Mutating a nanobody against a Psychrobacter glutaredoxin family protein

Target, the glutaredoxin family protein (possibly one domain of it): MYDDNIEVLRARVIAASTSLNSTENNNQWWLLGTSGCHLCDIAEQILAQFQSVQPITYQNVDIAEFDEALMMDFATSIPVILTPSKRLDYPFSVMDLQQLLAHN

Starting nanobody, numbered sequentially along the chain: QVQLQESGGGLVQAGGSLRLSCAASGTTYGINLMGWYRQAPGKEREFVATIFRGGKAKYADSVKGRFTISRDNAKNTVYLQMNSLKPEDTAVYYCAVFRDPYYASDGKNSYWGQGTQVTVSS

All structures and outcomes here are computed predictions, and no affinity has been measured.

1. Q: The starting nanobody is the first incumbent. What does L33P do in its CDR1? A: The modelled interaction gets weaker. Neither version has a reliable placement on the target, so contacts cannot explain the result. Proline restricts the backbone and removes an amide hydrogen, which may disturb the loop.

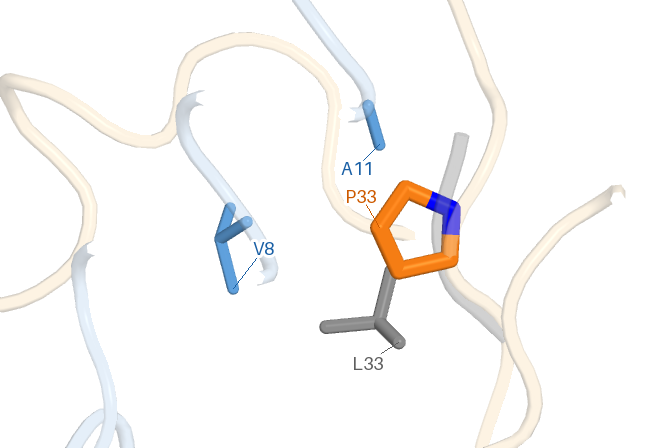
L33P near target Val8 and Ala11, with the old binder laid onto the new pose; close-ups show the old side chain in gray, the new in orange and target residues in blue. In every panel, a dashed line is a polar contact in that particular model; the text follows the consensus of the predictions, so the two can differ.

2. Q: How does F52R, in CDR2, compare with the incumbent? A: It is expected to reduce affinity. A flexible, positive side chain replaces an aromatic ring, but the docking is uncertain before and after, so no particular contact can be blamed.

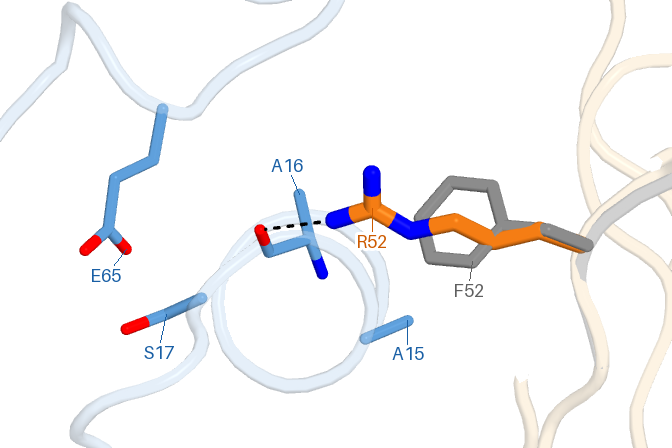
F52R with target Ala15, Ala16, Ser17 and Glu65, the old binder laid onto the new pose.

3. Q: What follows from D100N in CDR3? A: A weaker modelled interaction. Asparagine keeps roughly the shape of aspartate while dropping its negative charge. With neither complex dependably modelled, the reason this costs anything is unclear.

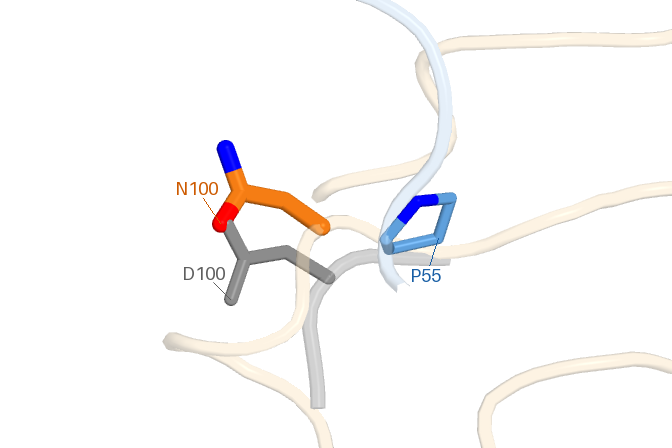
D100N with target Pro55, the old binder laid onto the new pose.

4. Q: What is the effect of Y102F, also in CDR3? A: The modelled interaction is about unchanged, and the incumbent stays. The mutation removes only a hydroxyl group. Both placements are doubtful, so this is thin evidence about whether that group matters.

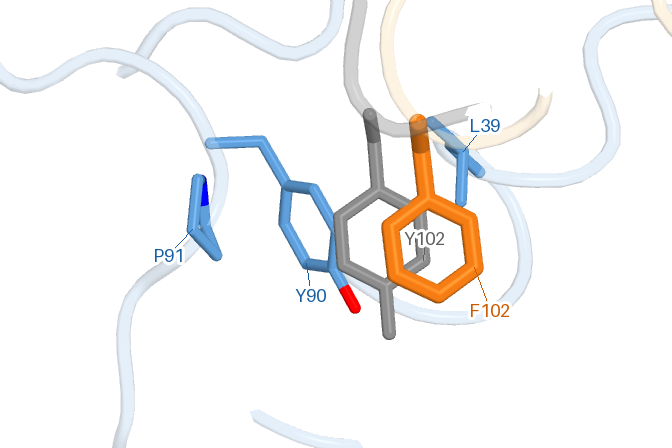
Y102F with target Leu39, Tyr90 and Pro91.

5. Q: How does F52Y, which adds a hydroxyl to the CDR2 ring, fare? A: This candidate is expected to reduce affinity. Although the chemical change is small, the nanobody still has no settled position on the target, and the loss has no structural explanation.

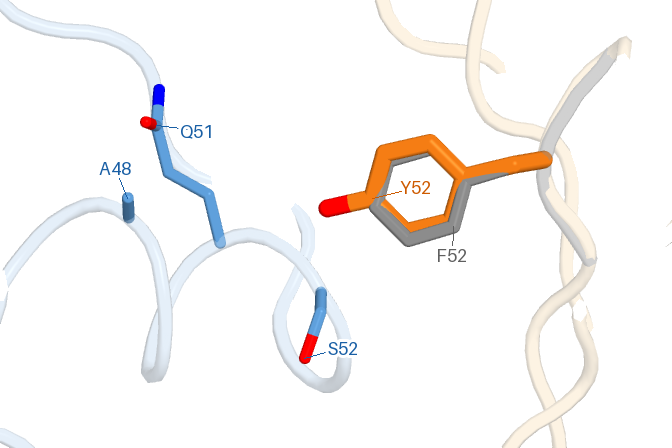
F52Y with target Ala48, Gln51 and Ser52, the old binder laid onto the new pose.

6. Q: What happens with K56F in CDR2? A: The modelled interaction weakens. The nanobody gives up a positive charge for a bulky nonpolar ring. Losing the charge could matter against this acidic target, but the uncertain models cannot establish that.

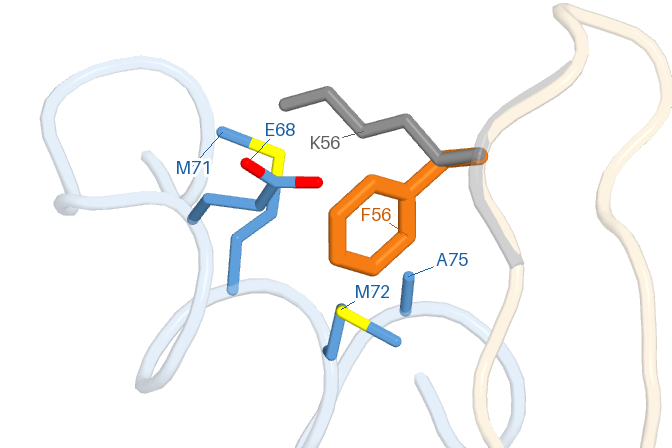
K56F with target Glu68, Met71, Met72 and Ala75, the old binder laid onto the new pose.

7. Q: And K58V, further along CDR2? A: It is expected to reduce affinity. Valine is short, branched and uncharged, so it lacks both the reach of lysine and its hydrogen-bonding tip. Neither structure is trustworthy enough to show whether either matters.

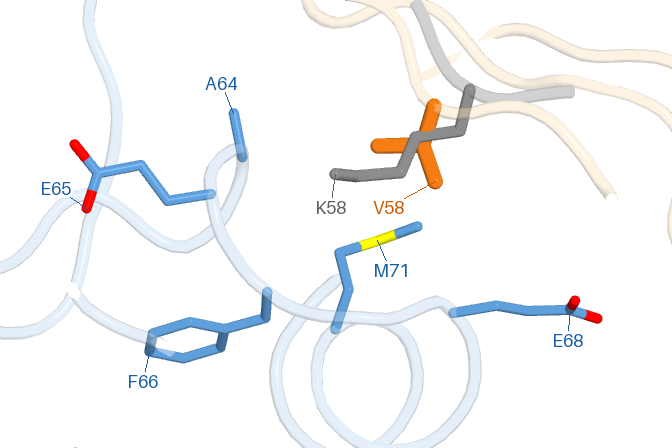
K58V with target Ala64, Glu65, Phe66, Glu68 and Met71.

8. Q: What does the larger ring of F52W do to the starting nanobody? A: The modelled interaction gets weaker. Tryptophan offers more surface than phenylalanine, but this candidate finds no convincing binding site, and contacts give no account of the decline.

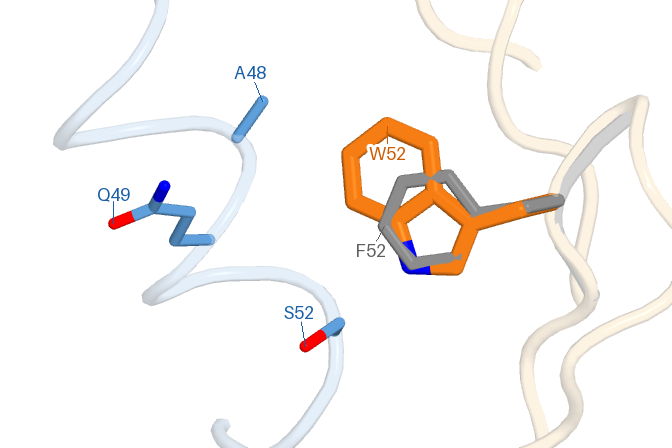
F52W with target Ala48, Gln49 and Ser52, the old binder laid onto the new pose.

9. Q: How does K58Y compare with the incumbent? A: It is expected to reduce affinity, again without a reliable docking. Both a small aliphatic and a large aromatic replacement have now lost to the nanobody's Lys58, which suggests that its charge or flexibility is useful.

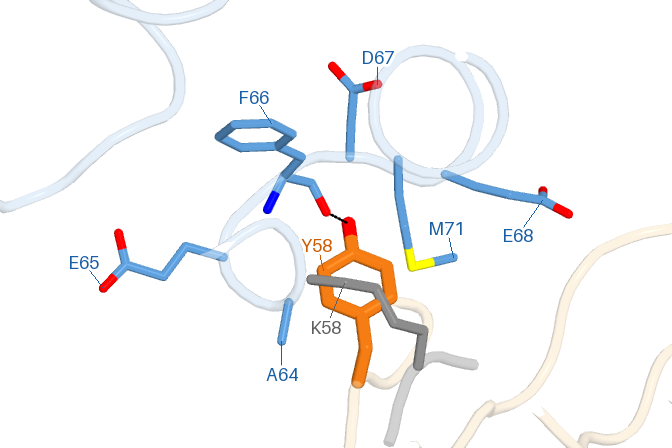
K58Y with target Ala64, Glu65, Phe66, Asp67, Glu68 and Met71.

10. Q: What comes of F52T, which puts a small polar residue in CDR2? A: The modelled interaction is weaker, and the placement remains unresolved. Phenylalanine has beaten arginine, tyrosine, tryptophan and threonine in the starting nanobody, though none of these comparisons rests on a dependable structure.

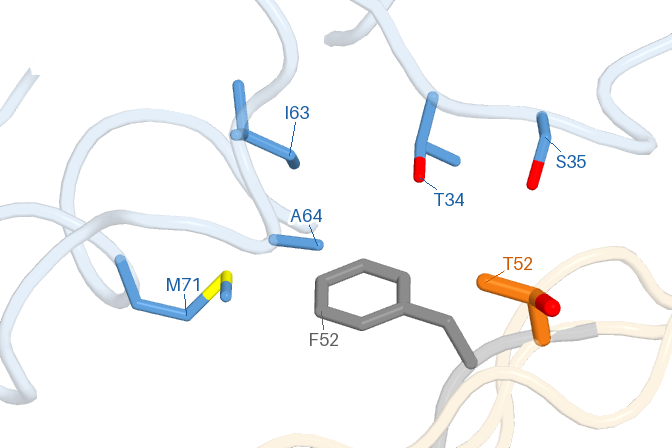
F52T with target Thr34, Ser35, Ile63, Ala64 and Met71.

11. Q: What does N109T do, late in CDR3? A: The modelled interaction gets stronger, and this candidate becomes the incumbent. The nanobody now has a credible placement, with its Thr109 resting against Thr76 in a target loop. Threonine's methyl group may suit that contact, and its branched side chain may steady CDR3. Both are inferences, since the Asn109 version offers no reliable structure for comparison.

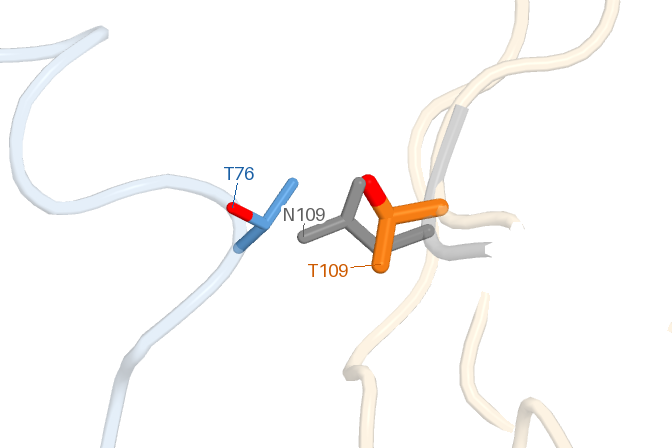
N109T with target Thr76.

12. Q: With N109T in place, what is the effect of F52W? A: It is expected to enhance affinity, making F52W/N109T the incumbent. The nanobody's Phe52 lay against target Thr34, Ile63, Ala64 and Met71. Trp52 keeps these contacts and also reaches Ala75 and Ile78, while the nanobody's Lys58 picks up a contact with target Glu68. The larger ring probably covers this mostly nonpolar patch more fully. The same mutation lost in candidate 8, so its benefit appears to depend on Thr109, perhaps because the nanobody must first be seated at this site.

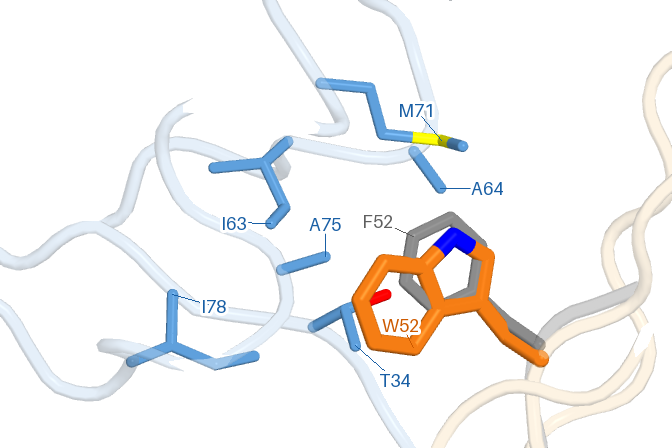
F52W with target Thr34, Ile63, Ala64, Met71, Ala75 and Ile78.

13. Q: How does the charge reversal R53D in CDR2 turn out? A: The modelled interaction gets much weaker. The nanobody's Arg53 lay against target Gly36, in a loop, and hydrogen-bonded to its backbone. With aspartate, the whole docking becomes uncertain. A short acid probably cannot reproduce the reach and hydrogen-bond donation of arginine, and it adds negative charge against an acidic target.

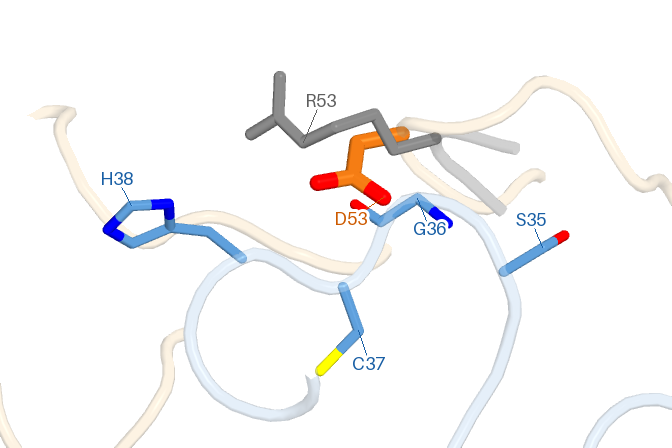
R53D with target Ser35, Gly36, Cys37 and His38.

14. Q: What is predicted for Y103F in CDR3? A: It is expected to reduce affinity. Either ring sits against Leu39 in a target helix, but elsewhere the nanobody's Phe98 loses contact with target Thr76. Removing the hydroxyl may shift CDR3, although the contacts at position 103 do not themselves explain the loss.

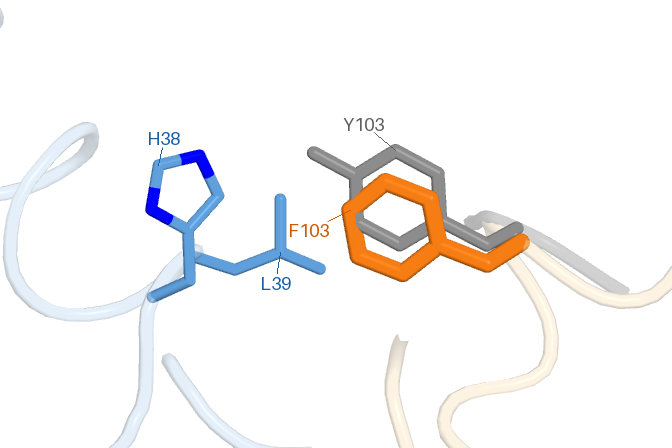
Y103F with target His38 and Leu39.

15. Q: What happens when the incumbent takes W52T? A: The modelled interaction becomes far weaker. The nanobody's Trp52 spanned target Thr34, Ile63, Ala64, Met71, Ala75 and Ile78, and with threonine there is no longer a credible placement. Threonine is probably too small to cover that patch, which agrees with its loss to phenylalanine in candidate 10.

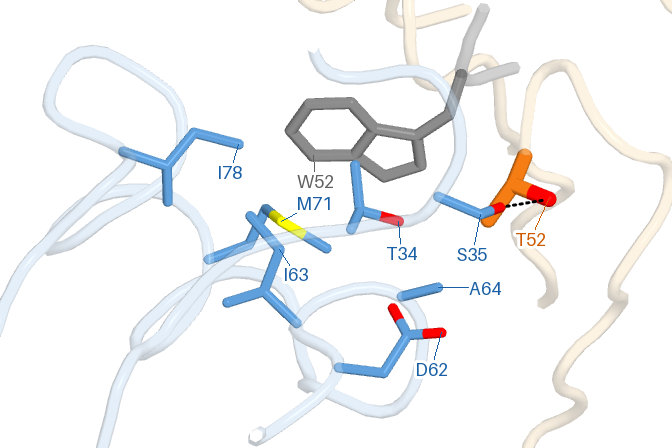
W52T with target Thr34, Ser35, Asp62, Ile63, Ala64, Met71 and Ile78.

16. Q: How does Y102G, which removes a CDR3 side chain, fare? A: It is expected to reduce affinity. The nanobody's Tyr102 nestled against target Leu39, Tyr90 and Pro91, whereas glycine only grazes Leu39. The nanobody's Pro101 gains a contact with target Ser77, apparently too little to compensate. Together with the neutral, though uncertain, Y102F result, this suggests that the ring matters more than its hydroxyl.

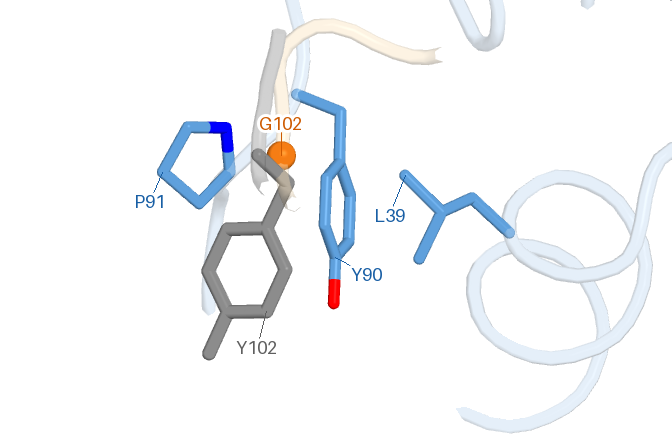
Y102G with target Leu39, Tyr90 and Pro91.

17. Q: What does K56L do in CDR2? A: It greatly weakens the modelled interaction. The nanobody's Lys56 formed a salt bridge with Asp62, in a target strand, and touched target Ala64. With leucine, the placement becomes unreliable. Leucine supplies hydrocarbon but no charge, so the missing salt bridge is the likely cause, consistent with the earlier loss for K56F.

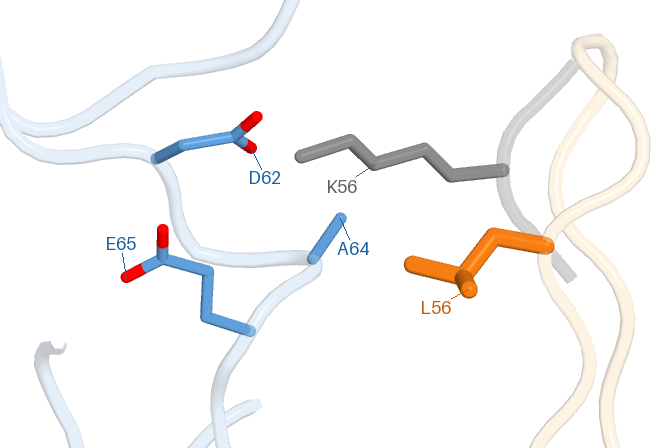
K56L with target Asp62, Ala64 and Glu65.

18. Q: What is the outcome of P101K in CDR3? A: The modelled interaction gets much stronger, and the candidate becomes the incumbent. The nanobody's Pro101 simply rested against target Thr76. Lys101 forms a backbone-to-backbone hydrogen bond with Thr76, lies along target Ser77 and Asp89, and makes a salt bridge with Asp89. Lysine supplies both an amide hydrogen, which proline lacks, and a positive tip, and both may contribute. CDR2 also adjusts: its Thr50 now meets target Met71, and its Lys58 trades hydrogen bonds to the backbone of target Ala64 and Phe66 for one to the backbone of Glu65, losing contact with Glu68.

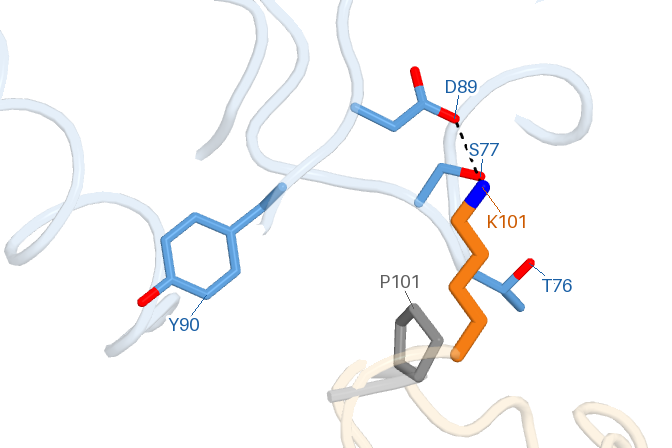
P101K with target Thr76, Ser77, Asp89 and Tyr90.

The best design overall is F52W/P101K/N109T, with a confidently predicted interface and a far stronger modelled interaction than the starting nanobody.

Final nanobody: QVQLQESGGGLVQAGGSLRLSCAASGTTYGINLMGWYRQAPGKEREFVATIWRGGKAKYADSVKGRFTISRDNAKNTVYLQMNSLKPEDTAVYYCAVFRDKYYASDGKTSYWGQGTQVTVSS

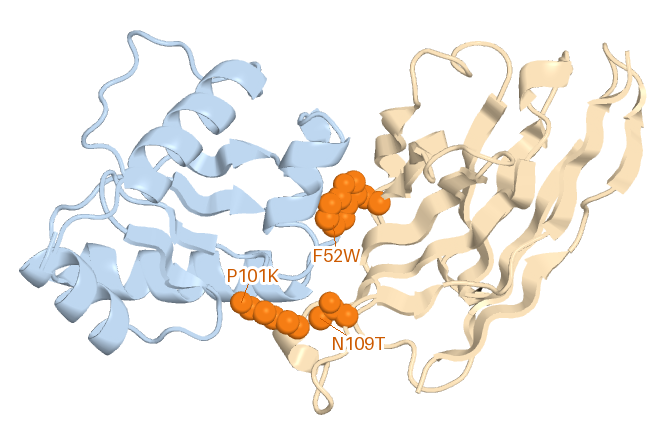
The whole final complex, with the target in pale blue, the nanobody in pale orange and the side chains that differ from the start as orange spheres.

Against this target, the predictions favor aromatic rings on two largely nonpolar patches. Tryptophan at nanobody position 52 covers target Thr34, Ile63, Ala64, Met71, Ala75 and Ile78, although it helps only with Thr109 present, the residue that meets target Thr76. In CDR3, the ring of Tyr102 lies against target Leu39, Tyr90 and Pro91, and tyrosine is preferred to phenylalanine at position 103, beside Leu39.

They also favor positive side chains that reach the target's acids: nanobody Lys56 pairs with Asp62, and Lys101 with Asp89 while its backbone bonds to that of Thr76. The nanobody's Lys58, which hydrogen-bonds to the backbone of target Glu65, is worth keeping. So is its Arg53, though the bond to target Gly36 is not among the final contacts. The nanobody's Leu33 and Phe98 lie against target Met72, and its framework residues Tyr37 and Phe47 meet target Glu68, but of these four only Leu33 was varied.

The predictions argue most clearly against small residues at nanobody positions 52 and 102, nonpolar residues at 56, aspartate at 53 and proline at 101. They also disfavor proline at 33, asparagine at 100, and valine or tyrosine at 58, though those results come from uncertain placements and could change once the nanobody is seated.